# A nanobody against an Adhaeribacter anti-sigma factor antagonist

Target, an anti-sigma factor antagonist from Adhaeribacter: MQVTHQKTPDSFVITIKGDIDATTSILVDSEINKIYGSPLKNLWIDCSEVQYLSSAGVGVFISHLQNLRKYKISLTLYGLKPKLKSVFSVLGLEHYLTLQPSLKDLSGIIIQELD

Starting nanobody: QVQLVESGGGLVQAGGSLRLSCAASGNISGVYTMGWYRQTPGSQRELVATIIIYYRNQAGNTNYVDSVKGRFTISGDNAKNTVYLQMSSLKPEDTAVYYCNLIEFRDSPARIEDYWGQGTQVTVSS

Structure prediction before any mutation:
């Protein structure tokens, strides 16, 4: 399980490699919390190497929605496998966050042509 | 297994108010969304409002259909596993059977569970 972050001029980018369960979700939560000490307003999370997502894993994203809205930070999840993307859709999370194709599929430069 | 019990429906004059309640009982775990749908005879159920519930009920995790924005408010009480729909400025077109819904994401195996209440009639007279 690896959770790392990088900053671009516009975005705080988190990369997750491995499964997100009750134990590993703590690492994801810790990385997300780092954006609140940053001036960046775009939180991008690359989920392309996530194979499994427990309810605790979904819950970590939900637990941040109020603060992200308070600080006017956009949350986008990239590259969720279709089965996992469907879970977010059925729960109605698309009202609060954005789901996009993998960052690797979109380009190595800038992900701006999606709007 | 989750059971949903709606209450608070009834007859009210246009411009009036009602408060619907939905109590969820049974073994609920994980993350879940509760909501209200409504249905008139001959139509499909229409989403009215939803609230996402995980550990704490957060007011910012609500969503409404445009026709009820500003008039209806969904809220939750996590301690009671209960959601409420406060309905104000009621119109005759709000007349419907109102259904409570709970969608839960469970582990082991990872799956979606979808539960519905029996419905409660709301009738708004002109």
């Amino acid at each position: 399980m690896q959770v790392t972050h990088q900053k671009t001029p516009d975005s705080f980018v988190i990369t997750i490699k491995g499964d997100i369960d009750a134990t590993t979700s703590i690492l994801v939560d810790s990385e997300i919390n780092k954006i609140y000490g940053s001036p960046l307003k775009n939180l991008w999370i690359d989920c392309s190497e996530v194979q499994y997502l427990s309810s605790a894993g979904v819950g970590v994203f939900i637990s941040h929605l109020q603060n992200l809205r308070k600080y006017k930070i956009s949350l986008t999840l990239y590259g969720l496998k279709p089965k996992l993307k469907s879970v977010f859709s059925v729960l109605g999370l698309e009202h609060y966050l954005t789901l996009q194709p993998s960052l690797k599929d979109l380009s190595g430069i800038i992900i701006q042509e999606l709007d | 297994q989750v059971q949903l019990v709606e209450s608070g429906g009834g007859l009210v004059q246009a411009g009036g108010s009602l408060r619907l309640s939905c109590a969820a009982s049974g073994n609920i775990s994980g993350v879940y969304t509760m909501g209200w749908y409504r249905q008139t005879p001959g139509s499909q159920r229409e989403l009215v409002a939803t609230i996402i519930i995980y550990y704490r009920n957060q007011a910012g995790n609500t969503n409404y259909v445009d026709s009820v924005k500003g008039r209806f408010t969904i809220s939750g009480d996590n301690a009671k596993n209960t959601v409420y729909l406060q309905m104000s400025s009621l119109k005759p077109e709000d007349t419907a059977v109102y259904y409570c819904n709970l969608i839960e994401f469970r582990d082991s195996p990872a799956r979606i569970e979808d539960y519905w209440g029996q419905g409660t009639q709301v009738t708004v007279s002109s």

The site is mostly helical. The target's Val58, Ile62, Val87, Val90, Leu91 and Leu93 offer a hydrophobic surface, alongside polar groups from Ser54, Ser55, Arg69, His95 and Tyr96. The nanobody meets it with its three binding loops (CDR1 to CDR3) and some framework.

All structures and binding effects here are computed estimates that await experimental testing. Numbering is sequential along each chain, without an antibody scheme. Each variant is built on, and compared with, the best design so far, called the template.

## CDR2 and the neighbouring loops

A useful variant should at least equal the template. Does I52L clear that bar?

Result: Yes, it is predicted to roughly match it. In CDR2, leucine rests against the target's Ile62, Leu93 and Tyr96 just as isoleucine does, suggesting that this patch accepts either similarly sized hydrophobic side chain. The template keeps Ile52.

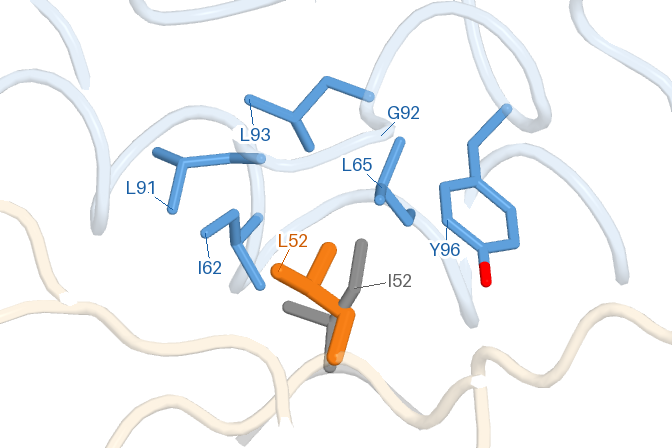
I52L, with the old side chain gray, the new one orange, and target residues including Ile62, Leu93 and Tyr96 blue. Each close-up shows one of several predicted models, with close polar atoms joined by dashes; the text goes by what most predictions agree on, which may be fewer bonds.

Assume I52L+Q58T+D107T is introduced. Is binding predicted to drop?

Result: Yes, steeply, and no reliable bound structure emerges. In the template, Gln58 only grazes target Gln66, while CDR3's Asp107 hydrogen-bonds to the side chain and backbone of target Ser55. Losing that carboxylate is a plausible cause, though it is not tested alone.

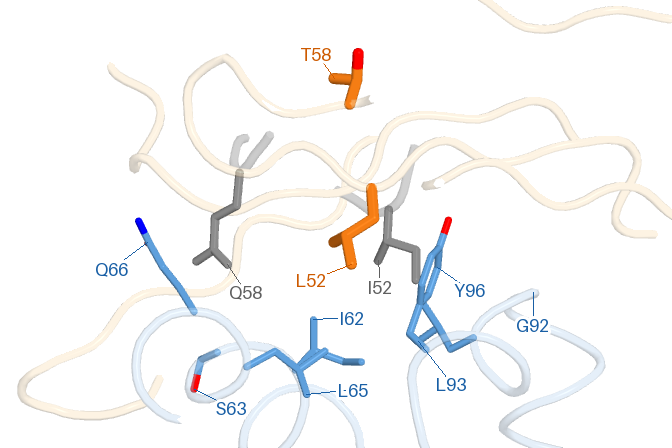
I52L and Q58T near target Ile62, Gln66 and Tyr96.

Tighter or looser binding after G30S+T33F+I52L?

Result: Far looser, by prediction, with the nanobody's placement uncertain. CDR1's Gly30 hardly reaches the target, but Thr33 hydrogen-bonds to the backbone of target Leu91. Bulky phenylalanine has no hydroxyl for that bond, making T33F the likeliest suspect.

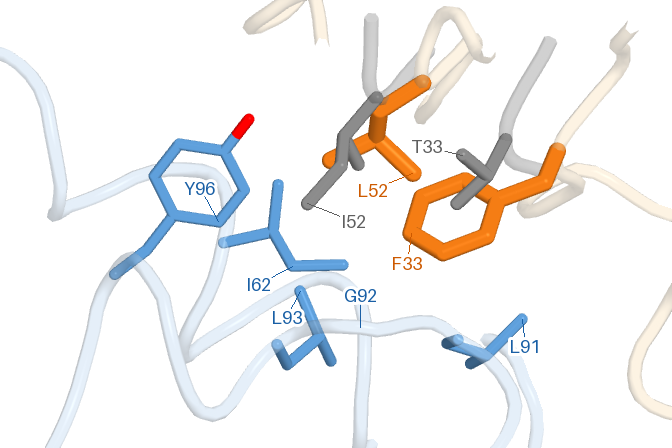
I52L and T33F beside target Ile62, Leu91 and Leu93.

Would I52W+Y54H+F105L be preferred over the template?

Result: No, the template is expected to bind far better. The changes enlarge binder Ile52, replace the Tyr54 ring lying on target Gly59, and shrink Phe105, which touches target Ser54, Ser55, Val58, Val87 and Leu91. With three contact points altered and no dependable structure, the blame cannot be divided.

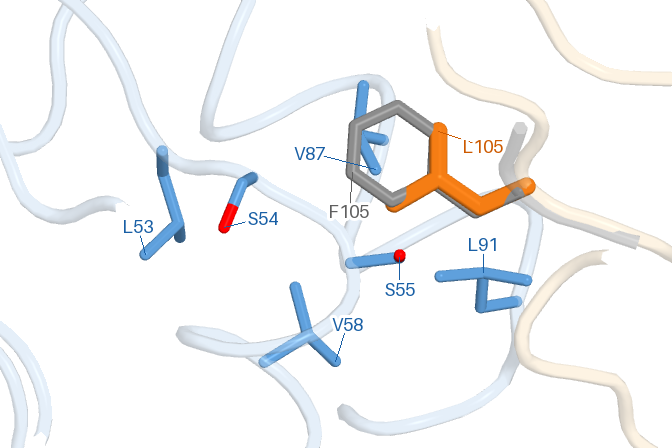
F105L among target Ser55, Val58, Val87 and Leu91.

## CDR3 and the target's Tyr52 to Ser55 stretch

Does G30D+F105Y+D107E retain less affinity than the template?

Result: No, it is predicted to hold more, and it becomes the template. Binder Tyr105 keeps most of phenylalanine's contacts and adds packing and a backbone hydrogen bond at target Leu53. It leaves target Leu91, which binder Ile112 now touches. The longer Glu107 hydrogen-bonds to target Tyr52 and Ser55 but gives up the Ser55 backbone. Binder Asp30, like glycine before it, only brushes Ser55. The new hydrogen bonds may help, but no single change can claim the gain.

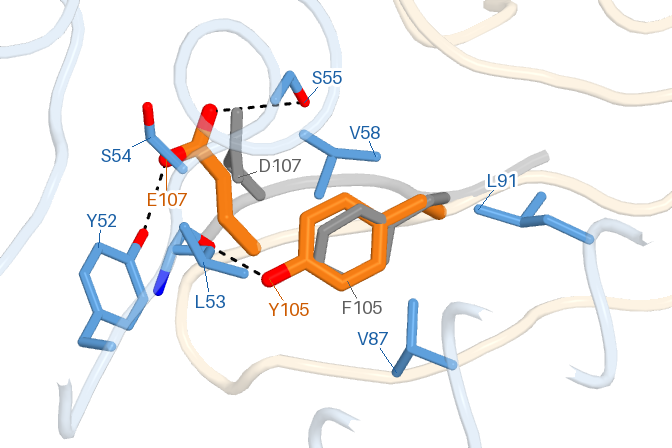
F105Y and D107E with target Tyr52, Leu53, Ser54 and Ser55.

Does E107Y compromise binding?

Result: Yes, predicted binding suffers badly, and no convincing complex forms. Binder Glu107 bonds to target Tyr52 and Ser55, whose hydroxyls suit a carboxylate. A large neutral ring probably cannot reproduce that arrangement.

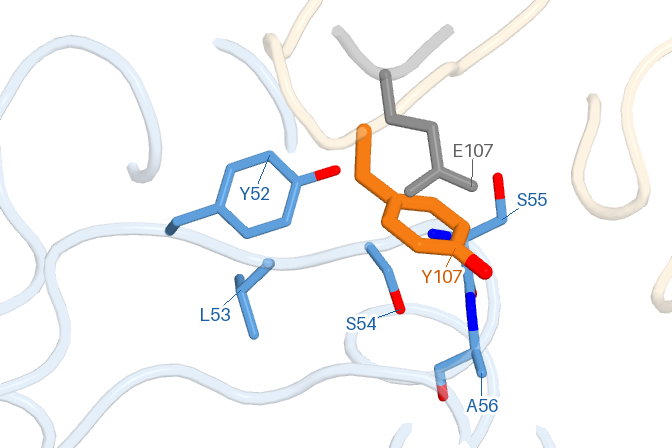
E107Y, overlaid on the template's pose, near target Tyr52, Ser54 and Ser55.

Is Y105M at least as good as the template?

Result: No, it is predicted to fall far short. Methionine still touches target Ser54, Ser55, Val58 and Val87, but loses both interactions with Leu53, and binder Glu107 stops packing against target Tyr52. A rigid aromatic ring may brace this region better than a flexible chain.

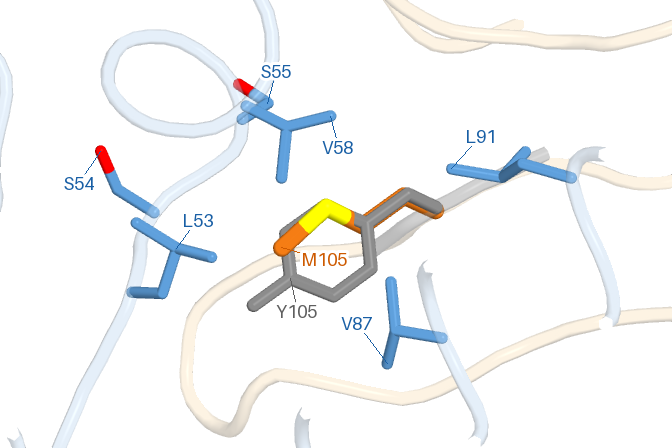
Y105M beside target Leu53, Val58 and Val87.

## The helical face

Suppose I52D+Y54V+I112T is introduced. Is binding predicted to drop?

Result: Yes, sharply, leaving no trustworthy pose. Binder Ile52 covers target Ile62, Gly92, Leu93 and Tyr96; binder Tyr54 covers target Gly59 and Ile62; binder Ile112 covers target Val87, Val90 and Leu91. Bringing a charge, a smaller side chain and a hydroxyl to this largely nonpolar surface probably undermines the packing.

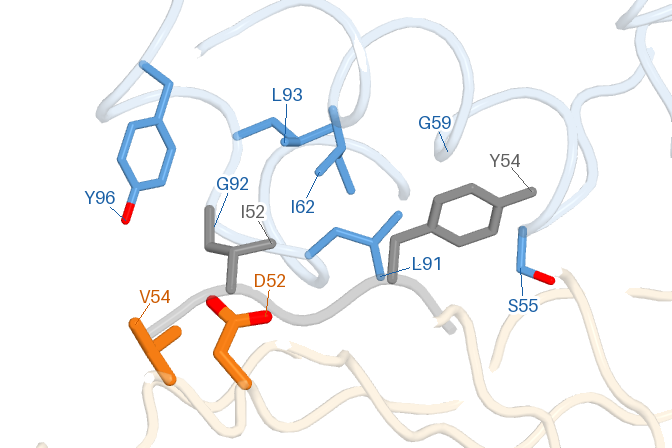
I52D and Y54V near target Gly59, Ile62, Leu93 and Tyr96.

Tighter or looser after Y54F?

Result: Much looser, as modelled. The ring still meets target Gly59 and Ile62, and adds Ala56. Elsewhere, binder Tyr105 and Glu107 lose packing against target Leu53 and Tyr52, respectively. The deleted hydroxyl shows no hydrogen bond to the target, so the contacts do not readily explain a loss this large.

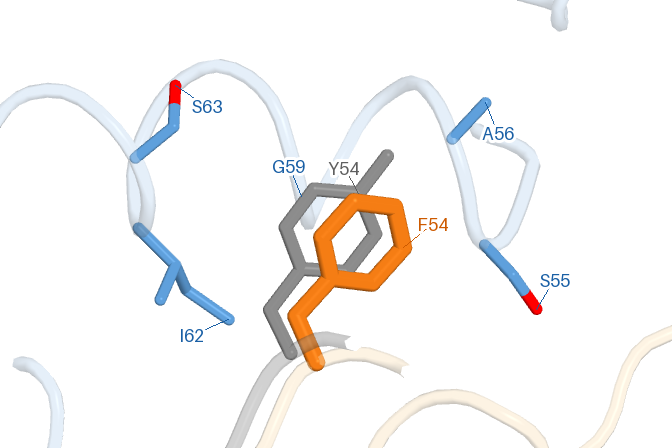
Y54F with target Ala56, Gly59, Ile62 and Ser63.

Would T33L be preferred for engaging the target?

Result: No, the template is predicted to bind far better, and the variant cannot be placed reliably. Leucine removes the hydroxyl that bonds to target Leu91's backbone and adds bulk. Either effect could account for the loss.

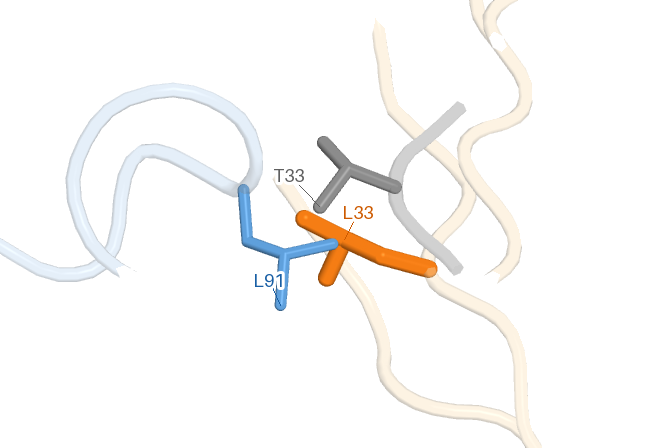
T33L next to target Leu91.

## The middle of CDR3

Does E107D retain less affinity than the template?

Result: No, its computed affinity is higher, and it becomes the template. Restoring the starting aspartate keeps the hydrogen bonds to target Tyr52 and Ser55 and recovers the one to Ser55's backbone. The shorter side chain seems to place its carboxylate better, despite the loss of packing against target Tyr52 and between binder Tyr105 and target Leu53.

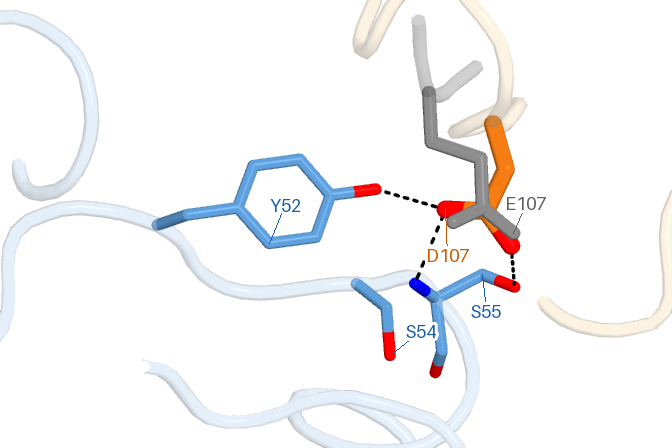
E107D with target Tyr52, Ser54 and Ser55.

Does P109L compromise binding?

Result: Yes, severely, in the prediction. Binder Pro109 has no consistent target contact, and leucine merely skims target Lys83, while framework Asn61 loses its hydrogen bond to target Arg69. Proline may help shape the loop, but local contacts do not explain the drop.

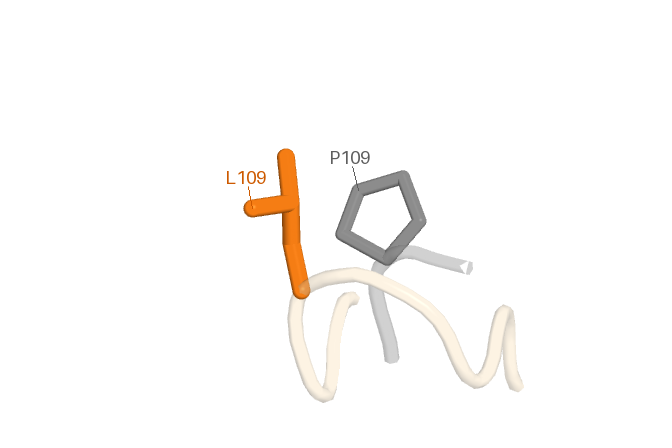
P109L, with no target residue near enough to draw.

## The hydrophobic patches and their rim

Does I52L measure up to the present template?

Result: Yes, predicted binding is about equal. Leucine again preserves the contacts with target Ile62, Leu93 and Tyr96. A new hydrogen bond from binder Ala59's backbone to target Arg69 brings no evident advantage, and Ile52 stays.

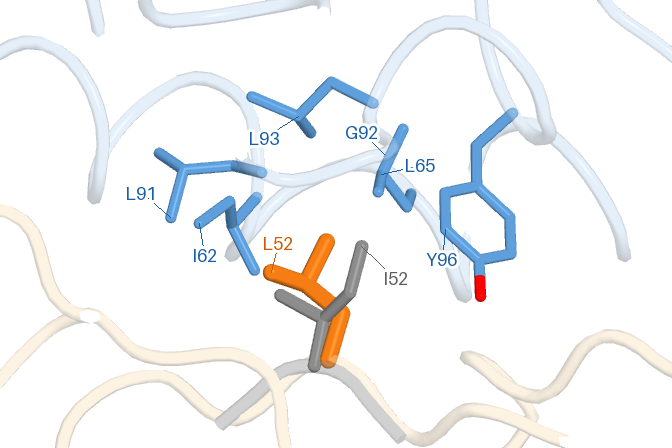
I52L among target Ile62, Leu65, Leu93 and Tyr96.

With T33W+A110G+I112F, is binding predicted to drop?

Result: Yes, greatly, and the bound arrangement becomes uncertain. Large rings replace binder Thr33, which bonds to target Leu91, and binder Ile112, which lies against target Val87 and Val90. Binder Ala110 scarcely reaches the target, but glycine could loosen its loop. Crowding is plausible, and trouble at position 33 would agree with T33L.

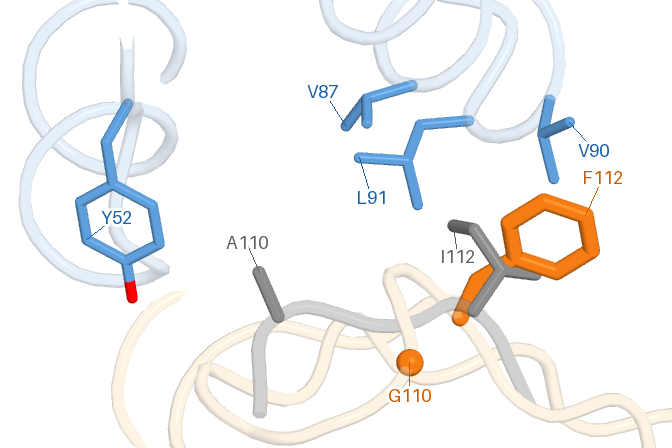
I112F and A110G near target Tyr52, Val87 and Val90.

Tighter or looser after Y105F+A110G+I112V?

Result: Looser, by prediction. Binder Phe105 gains target Leu91 but loses Ser54 and the bond to Leu53. Binder Gly110 loses alanine's faint touch on target Tyr52, and the shorter Val112 hardly reaches target Val87 and Val90. Several small losses may add up.

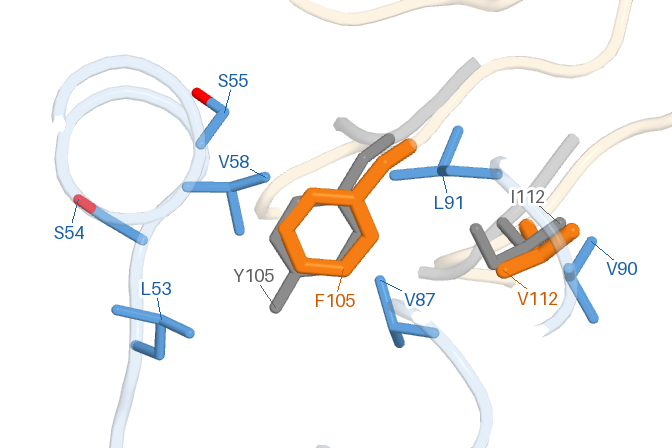
Y105F and I112V with target Leu53, Val87, Val90 and Leu91.

Would P109L+R111E+I112V be preferred over the template?

Result: No, the template is expected to bind better. Binder positions 109 and 111, previously without stable contacts, now engage target Lys83 through a backbone hydrogen bond and a salt bridge, respectively. Binder Val112 still meets target Val87 and Val90, but binder Tyr54 leaves target Ser63. The new polar contacts may be too exposed to repay the loss of proline.

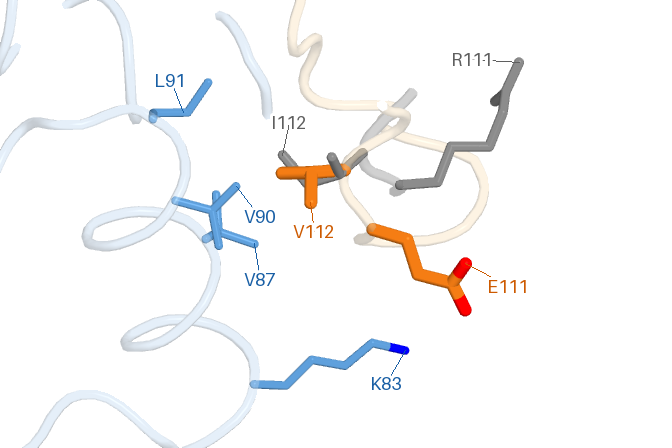
I112V and R111E beside target Lys83, Val87 and Val90.

Does I52L+Y105F+I112V retain less affinity than the template?

Result: No, modelled affinity is about the same, and the template stays. Binder Leu52 keeps isoleucine's contacts. Binder Phe105 loses the bond to target Leu53, but it and Val112 both reach target Leu91. Binder Asp107 trades packing on target Ser55 for Tyr52, and binder Tyr54 leaves target Ser63. Extra hydrophobic contact may compensate, so the hydroxyl at 105 appears dispensable in this combination.

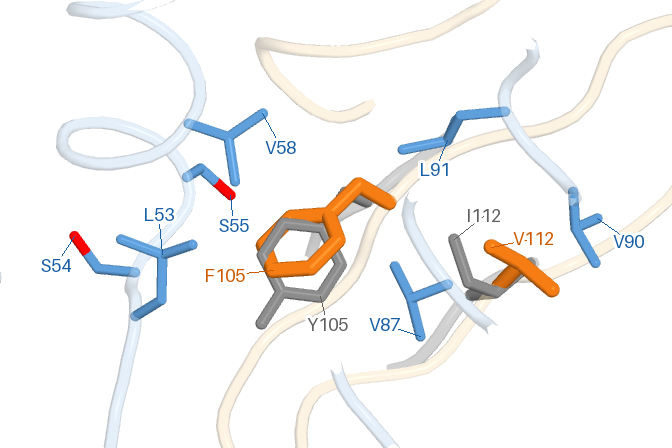
Y105F and I112V among target Leu53, Val58, Val90 and Leu91.

## The whole interface

The best design overall: QVQLVESGGGLVQAGGSLRLSCAASGNISDVYTMGWYRQTPGSQRELVATIIIYYRNQAGNTNYVDSVKGRFTISGDNAKNTVYLQMSSLKPEDTAVYYCNLIEYRDSPARIEDYWGQGTQVTVSS

It differs from the start by G30D+F105Y, since position 107 returns to aspartate. It is predicted to bind far better than the start, with a confidently modelled interface. Neither change is tested alone, so their shares of the gain are unknown.

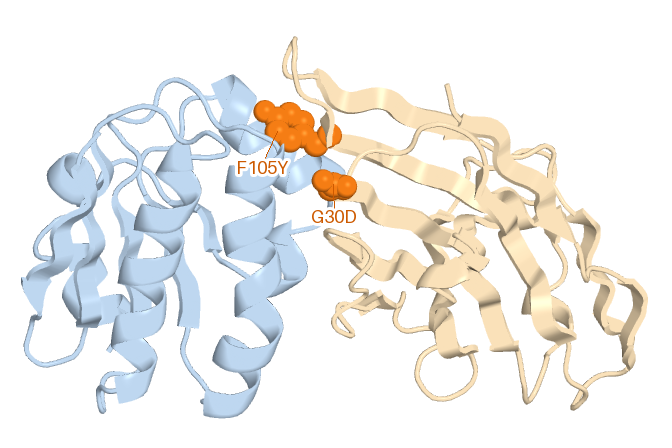
The final complex, with the target pale blue, the nanobody pale orange, and the side chains changed by G30D+F105Y as orange spheres.

What does this target want from a binder? The predictions favor hydrophobic cover for its helices, with well-placed hydrogen bonds around it. On the nanobody, that means isoleucine or leucine at 52, tyrosine at 54, an aromatic ring at 105 (tyrosine in the best design), and isoleucine at 112, where valine is tolerated in one combination. Thr33 and Asp107 supply short polar side chains that reach the target's backbone. Binder Ile103 touches target Val90, and framework Asn61, Thr62 and Asn63 together bond to target Arg69, His95 and Tyr96, though no variant tests these positions.

The predictions also favor keeping Asp30 and Pro109, despite their scant contact. They disfavor larger hydrophobic residues at 33, phenylalanine at 54, methionine at 105, tyrosine at 107 and, judging from one combined variant, charged or polar side chains on the hydrophobic patches.